Q: Which surface does this minibinder cover on its target, an archaeal phosphotyrosine protein phosphatase I domain-containing protein?

Target sequence: MNFPYKSVLVVCSVNVARSCMAEGFLRDCFSKNNLKIDVKSGGIASNARDGCLISIDAQDVMKEIGIELSDTSESIDLKKEEHRKLIKEADLILTLTEKHKEDILKFEEINNKSVFTIKEFAGENGDIEDPSMKGIEGFRLIRDEIKDCLMKGLQNSLGII

Starting binder: PPLSRREVRRLAFKYQVAAMFVSDDDPDLVELRAAFRKFRESTDPAEKDRYLREYLAIALRIWRRVAAQ

Folding the sequences together gives this model.
């Protein structure tokens, strides 16, 4: 296996939709391949807060592909000092957008870590759009885009896609 | 008829956006996080349902305060 990472942090704005879906997919994929790789997620926007419920639409669309996102999952604000260890402990950081990447790179805990957008990880460019105003169909499209990008990025590393 | 658990969950998600408009140490936000912690830690379905409804009630209280500003 050529995936050199043992800990992945997924970053979006407020950690209730896109990063939760990406985290769920990665955790499911690593588990099914018997890989002990830690996966976490967090929000980096000015309005991120700890302790918010994740989107029920995100839960629903992930369940459609056999992945359970827990009702007890809660948002994490990566800007808080108590959560900076999540950044420090991660070997790979994946962001949903270029702006998220720009913002996380300002943290001193980044140092020499690998930081990619999910699109870059797939060998592509651009952002994964916020599904929150697009209804359940929008959530399905964004779920599929995240899944396809992550599968591409993992295929070169794990040979499992 | 009383709201189903799923309806409560959807409303709680909708109104929790109010947390984004108050300070991190706001007493109501501290209370909101405590309700979520009780919801997460409870193993009894009736208790979990009760704490989720408490969470929604607090989220609505914050939202009404923010909306009045």

A: It covers mostly loops. The target's stretch from N47 to S55 runs through the middle, with V14 and V16 alongside. Around it lie a helical patch carrying I56, D57, Q59 and D60, the segment from D71 to E74, and K80. The binder reaches this surface with three helices and a loop. All structures and binding effects here are computed estimates, which only experiments could confirm.

Each step compares a mutation in the binder with the reference, the best design so far.

Q: What does F36M, in helix 2, do?

A: It is favored by the calculation and becomes the reference. Methionine keeps phenylalanine's contacts with the target's G51, L53, T72 and E74 but leaves S73, while the binder's F13 loses touch with target L53. A flexible chain may fit between these loops more comfortably than a ring, though the contacts show no obvious gain.

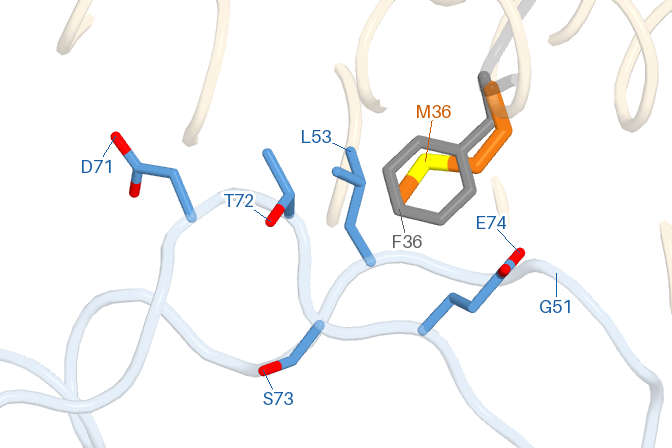
F36M beside target G51, L53 and D71 to E74, with the old side chain gray, the new one orange and target residues blue. The close-ups each come from a single predicted structure, whose polar contacts are dashed; the text goes by what most predictions agree on, which may be fewer bonds.

Q: And R9E, in helix 1?

A: The calculation disfavors it. Arginine lies against the target's L53 and I56 and hydrogen-bonds to Q59 and the I54 backbone. Glutamate instead bonds to target S55 and the I56 backbone, close to the negative D57. The binder moves, and its R10 loses a salt bridge to that aspartate. An acid probably suits this acidic patch poorly.

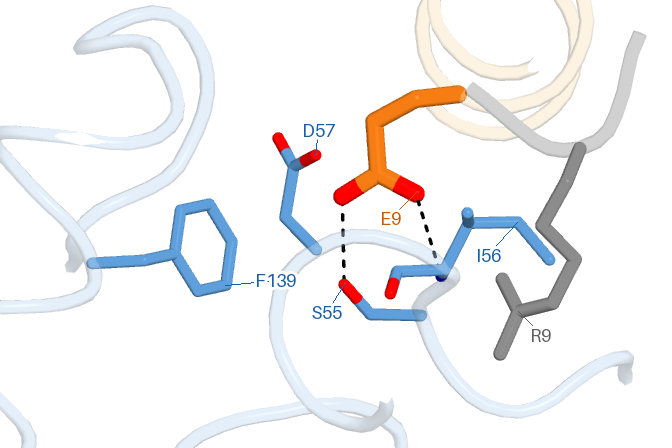
R9E near target S55, I56, D57 and F139, with the old binder laid onto the new pose.

Q: How does R10K fare next door?

A: It is strongly disfavored. Arginine touches the target's I56 and forms a salt bridge with D57, whereas lysine finds no lasting partner. The binder repositions, with R5 taking over from R6 against target I56 and D60. Positive charge alone seems insufficient, and arginine's reach and broad hydrogen-bonding tip may matter.

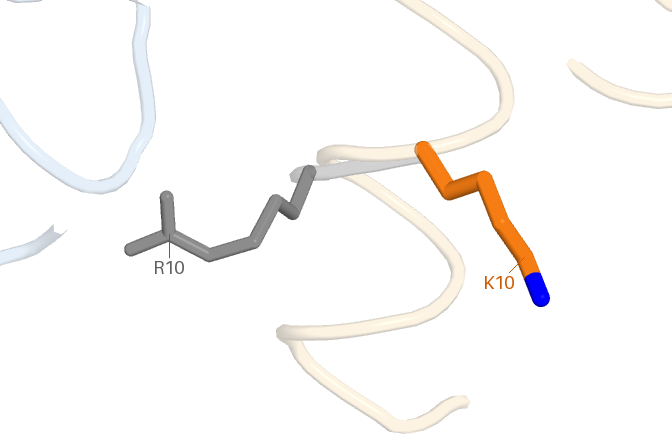
R10K, with the old binder laid onto the new pose and no target residue near enough to draw.

Q: What about D24S, in the loop after helix 1?

A: The calculation goes heavily against it. Aspartate forms a salt bridge with the target's K80, which neutral serine cannot replace. The mutant has no reliably predicted placement, so its contacts cannot be read, but the missing charge is a plausible cause.

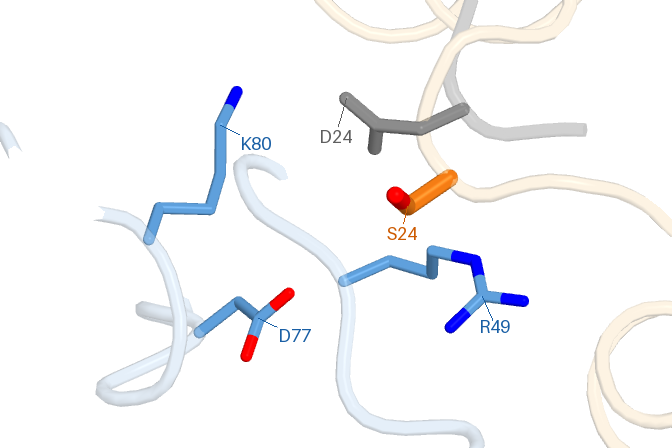
D24S with target R49, D77 and K80.

Q: What happens with R40W, in helix 2?

A: It too is strongly disfavored. Arginine rests on the target's T72 and pairs with the charge of E74. With tryptophan, the prediction settles on no trustworthy arrangement. Either the lost salt bridge or the bulky ring could be responsible.

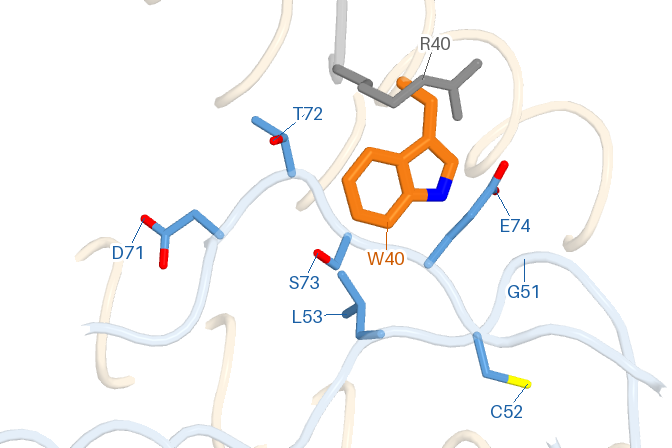
R40W with target G51 to L53 and D71 to E74.

Q: And R33L, in the same helix?

A: The calculation disfavors this mutation. Arginine sits near the target's positive K80, so removing its charge might seem helpful, but leucine only grazes target D50 and G51. The contacts leave the result largely unexplained, though a polar side chain may simply suit these charged surroundings better.

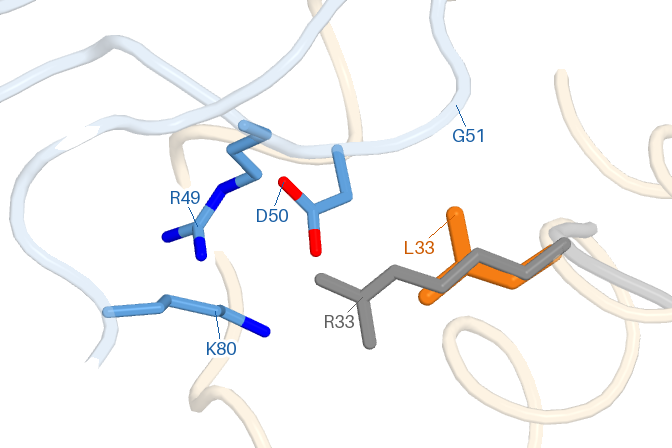
R33L with target R49, D50, G51 and K80.

Q: What does V22A do in the loop?

A: It is disfavored. Valine's backbone hydrogen-bonds to the target's R49, while alanine keeps no persistent contact. Since alanine has the same backbone atoms, the effect is probably indirect, with the branched valine helping to hold the loop in shape.

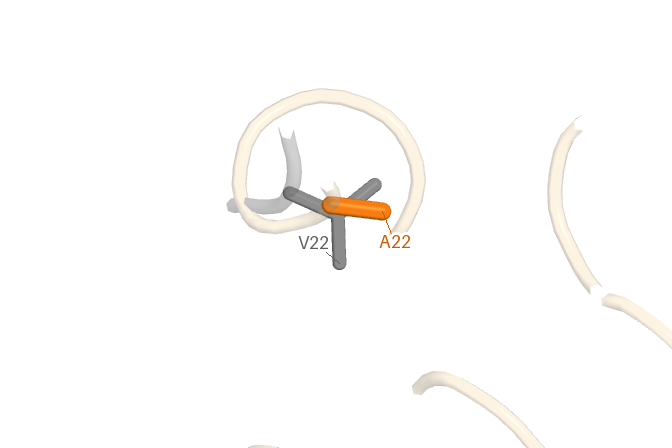
V22A, with no target residue near enough to draw.

Q: How about M20N, near the end of helix 1?

A: This one is disfavored by the calculation as well. Methionine lies against the target's V14 and N47. The shorter, polar asparagine leaves V14 and only brushes N47 and R49, and the binder's R33 ends up near the like-charged target R49. The site appears to reward nonpolar reach.

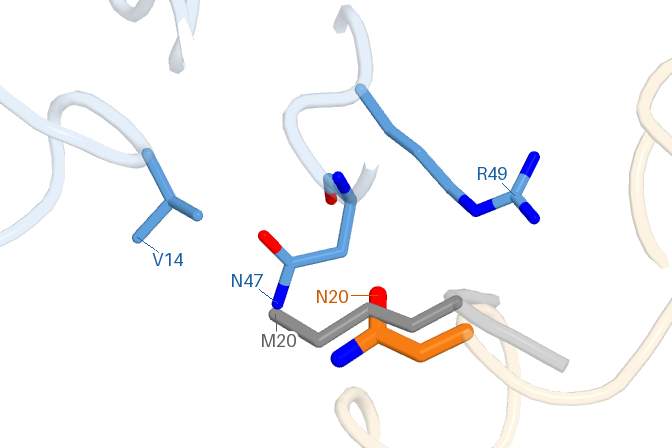
M20N with target V14, N47 and R49.

Q: What comes of F13L, in the middle of that helix?

A: It is strongly disfavored. Phenylalanine covers the target's V16, I54 and S55, but leucine loses them and makes only glancing contact with S132. The binder settles differently, and its R9 comes away from target L53. In this reference, the ring seems to help keep helix 1 seated.

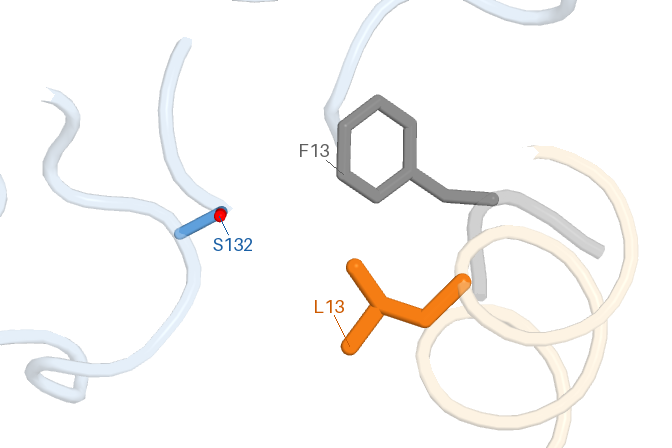
F13L near target S132, with the old binder laid onto the new pose.

Q: And Q16I, one turn along?

A: The calculation disfavors it by a wide margin. Glutamine fits against the target's C52 and L53 and hydrogen-bonds to the L53 backbone. Isoleucine's side chain cannot make that bond, and no dependable complex emerges. Burying a backbone polar group without a partner may be the cost.

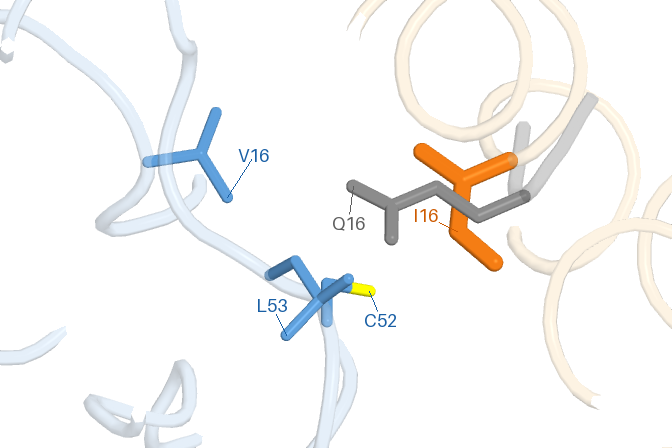
Q16I with target V16, C52 and L53.

Q: Back in the loop, what does D24L give?

A: It is heavily disfavored. Leucine touches the target's R49, and the binder's F13 regains target L53, but the salt bridge to K80 is gone. Serine and leucine are very different replacements with similar outcomes, which points to the negative charge as the useful feature.

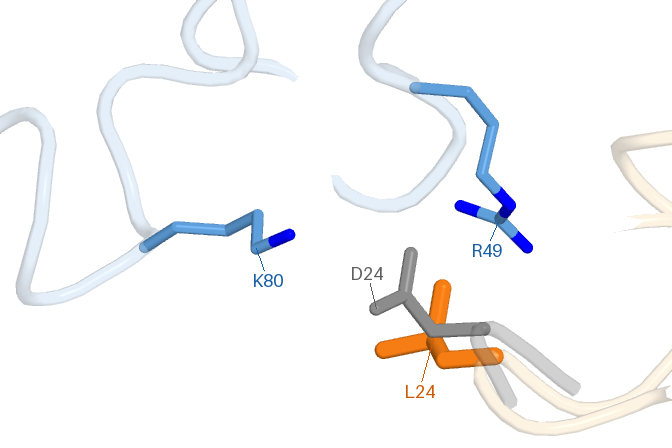
D24L with target R49 and K80.

Q: What about M36R?

A: The calculation strongly disfavors it. Methionine nestles among the target's G51, L53, T72 and E74, whereas arginine leaves the binder's placement uncertain. Despite the nearby acid, this enclosed spot probably prefers a nonpolar occupant, as both phenylalanine and methionine are.

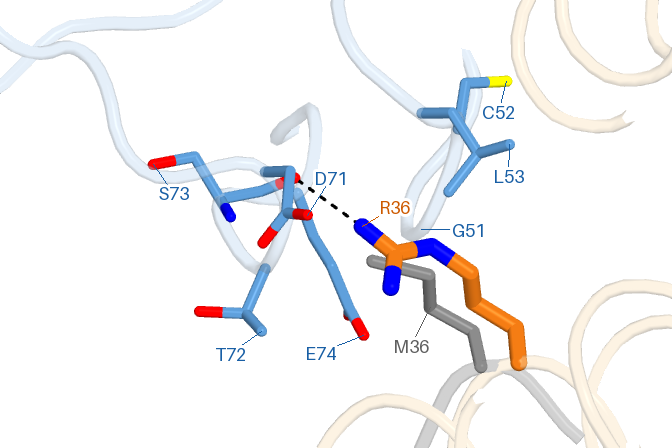
M36R with target G51 to L53 and D71 to E74.

Q: How does Y55F, in helix 3, turn out?

A: It is disfavored. Both rings touch the target's L53, and the binder's F13 regains that residue too, so the contacts do not explain the decline. Tyrosine bonds to the target's G51 backbone in the starting design, hinting at a role for the hydroxyl, but that bond is not seen in this reference.

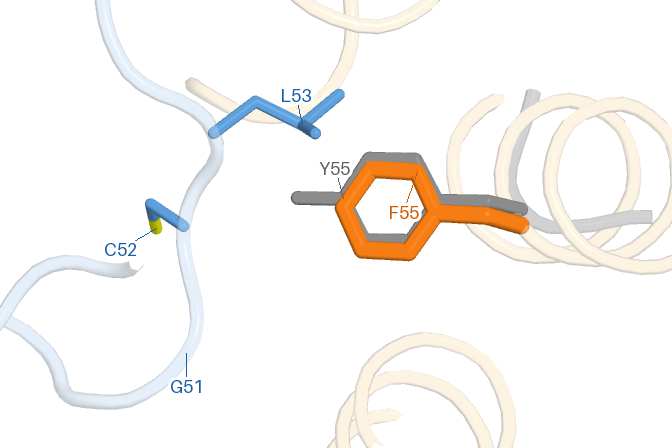
Y55F with target G51, C52 and L53.

Q: And R9Y?

A: The calculation favors it, so the reference now carries F36M and R9Y. Tyrosine preserves arginine's contacts with the target's L53 and I56 and its hydrogen bonds to Q59 and the I54 backbone. It adds contact with target D71, including a backbone hydrogen bond, and the binder's F13 returns to target L53. A ring with a polar tip seems well matched to this mixture of nonpolar side chains and exposed backbone.

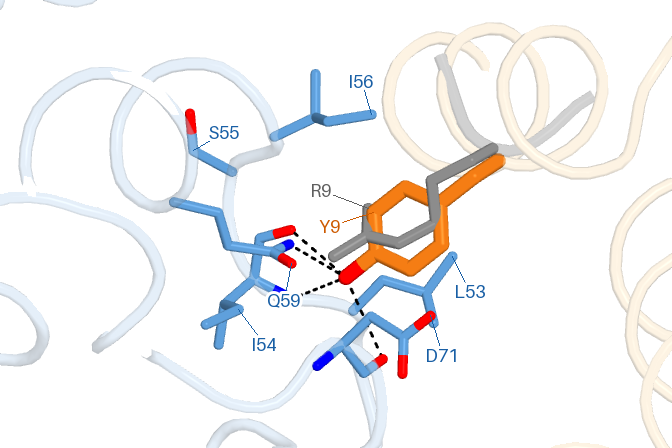
R9Y with target L53 to I56, Q59 and D71.

Q: What does F13Y do?

A: The calculation is essentially indifferent, and F13 stays. Either ring covers the target's V16, L53, I54 and S55. The added hydroxyl is accommodated but finds no new hydrogen bond.

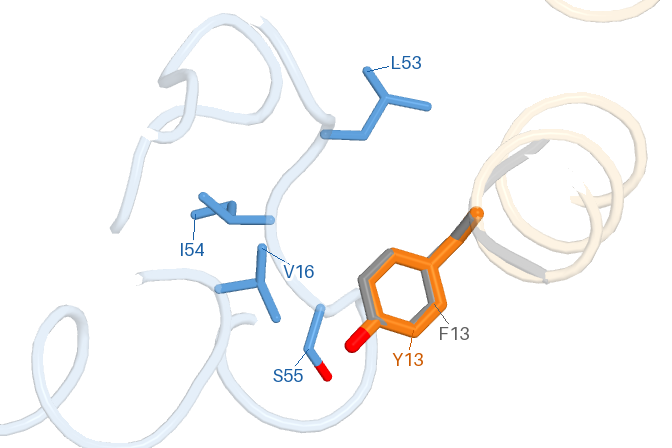
F13Y with target V16, L53, I54 and S55.

Q: And R40K?

A: It is neither favored nor disfavored, so R40 remains. Lysine reproduces both the contact with the target's T72 and the salt bridge to E74. Unlike binder position 10, this site appears content with either long, positive side chain.

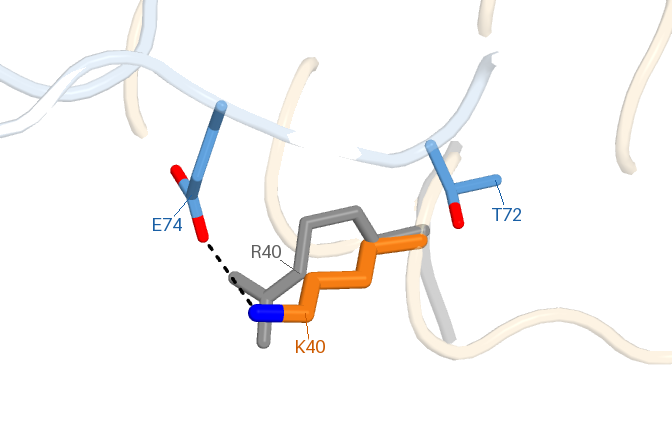
R40K with target T72 and E74.

Q: How does A19Y fare in helix 1?

A: It is disfavored by the calculation. Alanine's backbone hydrogen-bonds to the target's R49, and tyrosine trades that for contact with R49 and C52. Elsewhere, the binder's M20 loses its own backbone bond to target R49, M36 leaves target G51, and F39 leaves target L53. The large ring may wedge the surfaces apart.

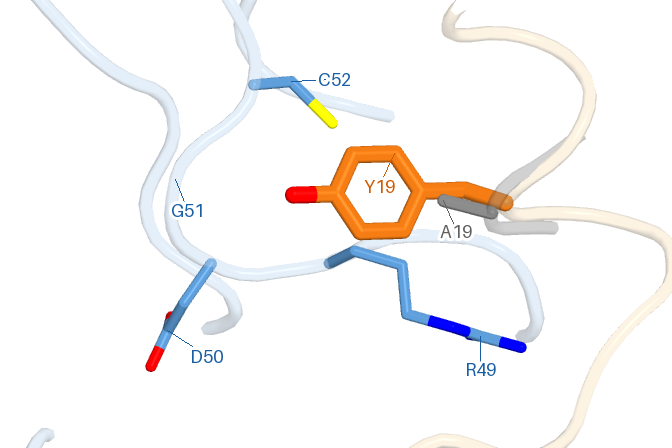
A19Y with target R49 to C52.

Q: What does F13L do with Y9 present?

A: This time the calculation finds little difference, and F13 is kept. Leucine gives up the target's V16 and I54, retains L53 and S55, and reaches I56. The binder's L29 meets target R49, and its Y55 bonds to the target's G51 backbone. Only R9Y separates this reference from the one in the earlier F13L step, so Y9 plausibly steadies the helix enough to tolerate a smaller neighbor.

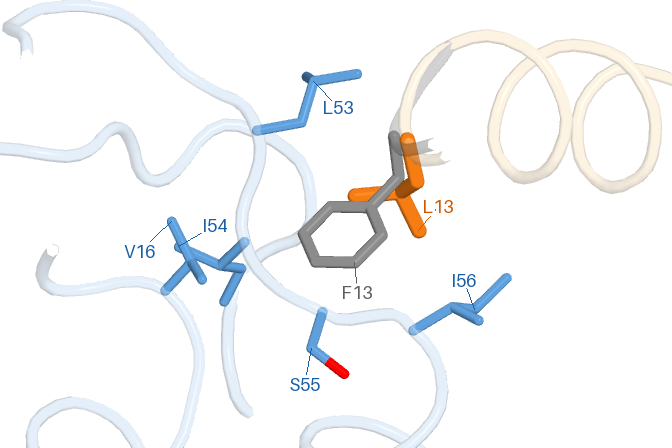
F13L with target V16 and L53 to I56.

Q: And M20F?

A: It is favored by the calculation and joins the reference. Phenylalanine keeps methionine's contacts with the target's V14 and N47 and spreads onto R49 and C52, although the backbone bond to R49 disappears. The binder's L29 also reaches target R49, and its Y55 bonds to the target's L53 backbone. Broader nonpolar coverage probably explains the gain, consistent with the decline seen for asparagine.

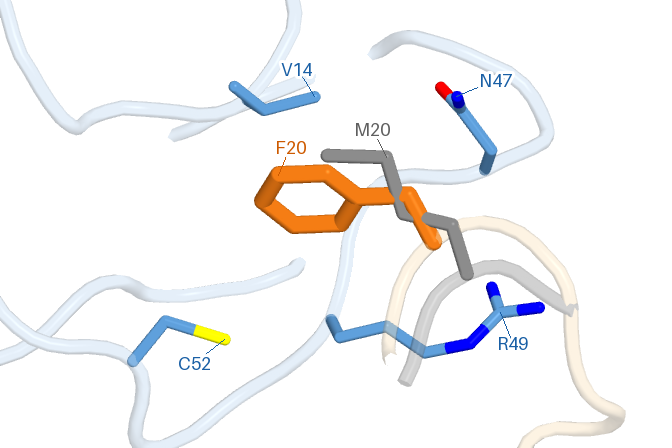
M20F with target V14, N47, R49 and C52.

Q: Which design is best overall?

A: The one combining F36M, R9Y and M20F. The calculation favors it strongly over the start and predicts its interface with confidence.

Final binder: PPLSRREVYRLAFKYQVAAFFVSDDDPDLVELRAAMRKFRESTDPAEKDRYLREYLAIALRIWRRVAAQ

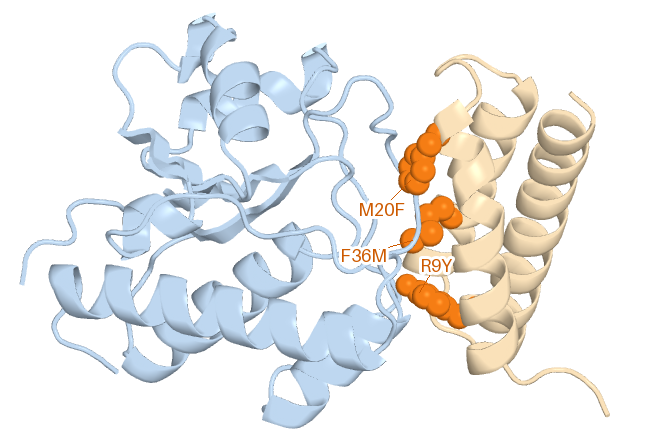
The whole final complex, with the target pale blue, the binder pale orange and the side chains that differ from the start as orange spheres.

Q: So what does this target want from a binder?

A: The predictions favor close coverage of the target's central loop, especially L53, which the binder surrounds with Y9, F13, Q16, M36, F39, L52 and Y55. On the binder, they prefer tyrosine at 9, phenylalanine at 20 and flexible, nonpolar methionine at 36. Position 13 takes either aromatic ring tried, and tolerates leucine with Y9 present. Glutamine at 16 offers the target's backbone a hydrogen bond, while alanine at 19, valine at 22, arginine at 33 and tyrosine at 55 each do better than the alternative tried.

Around the edge, the predictions favor matched charges: binder R10 for target D57, binder D24 for target K80, and arginine or lysine at binder position 40 for target E74. In the binder, they argue against an acid at 9, lysine at 10, isoleucine at 16, bulk at 19, a short polar residue at 20, arginine at 36, and giving up the charge at 24 or 40.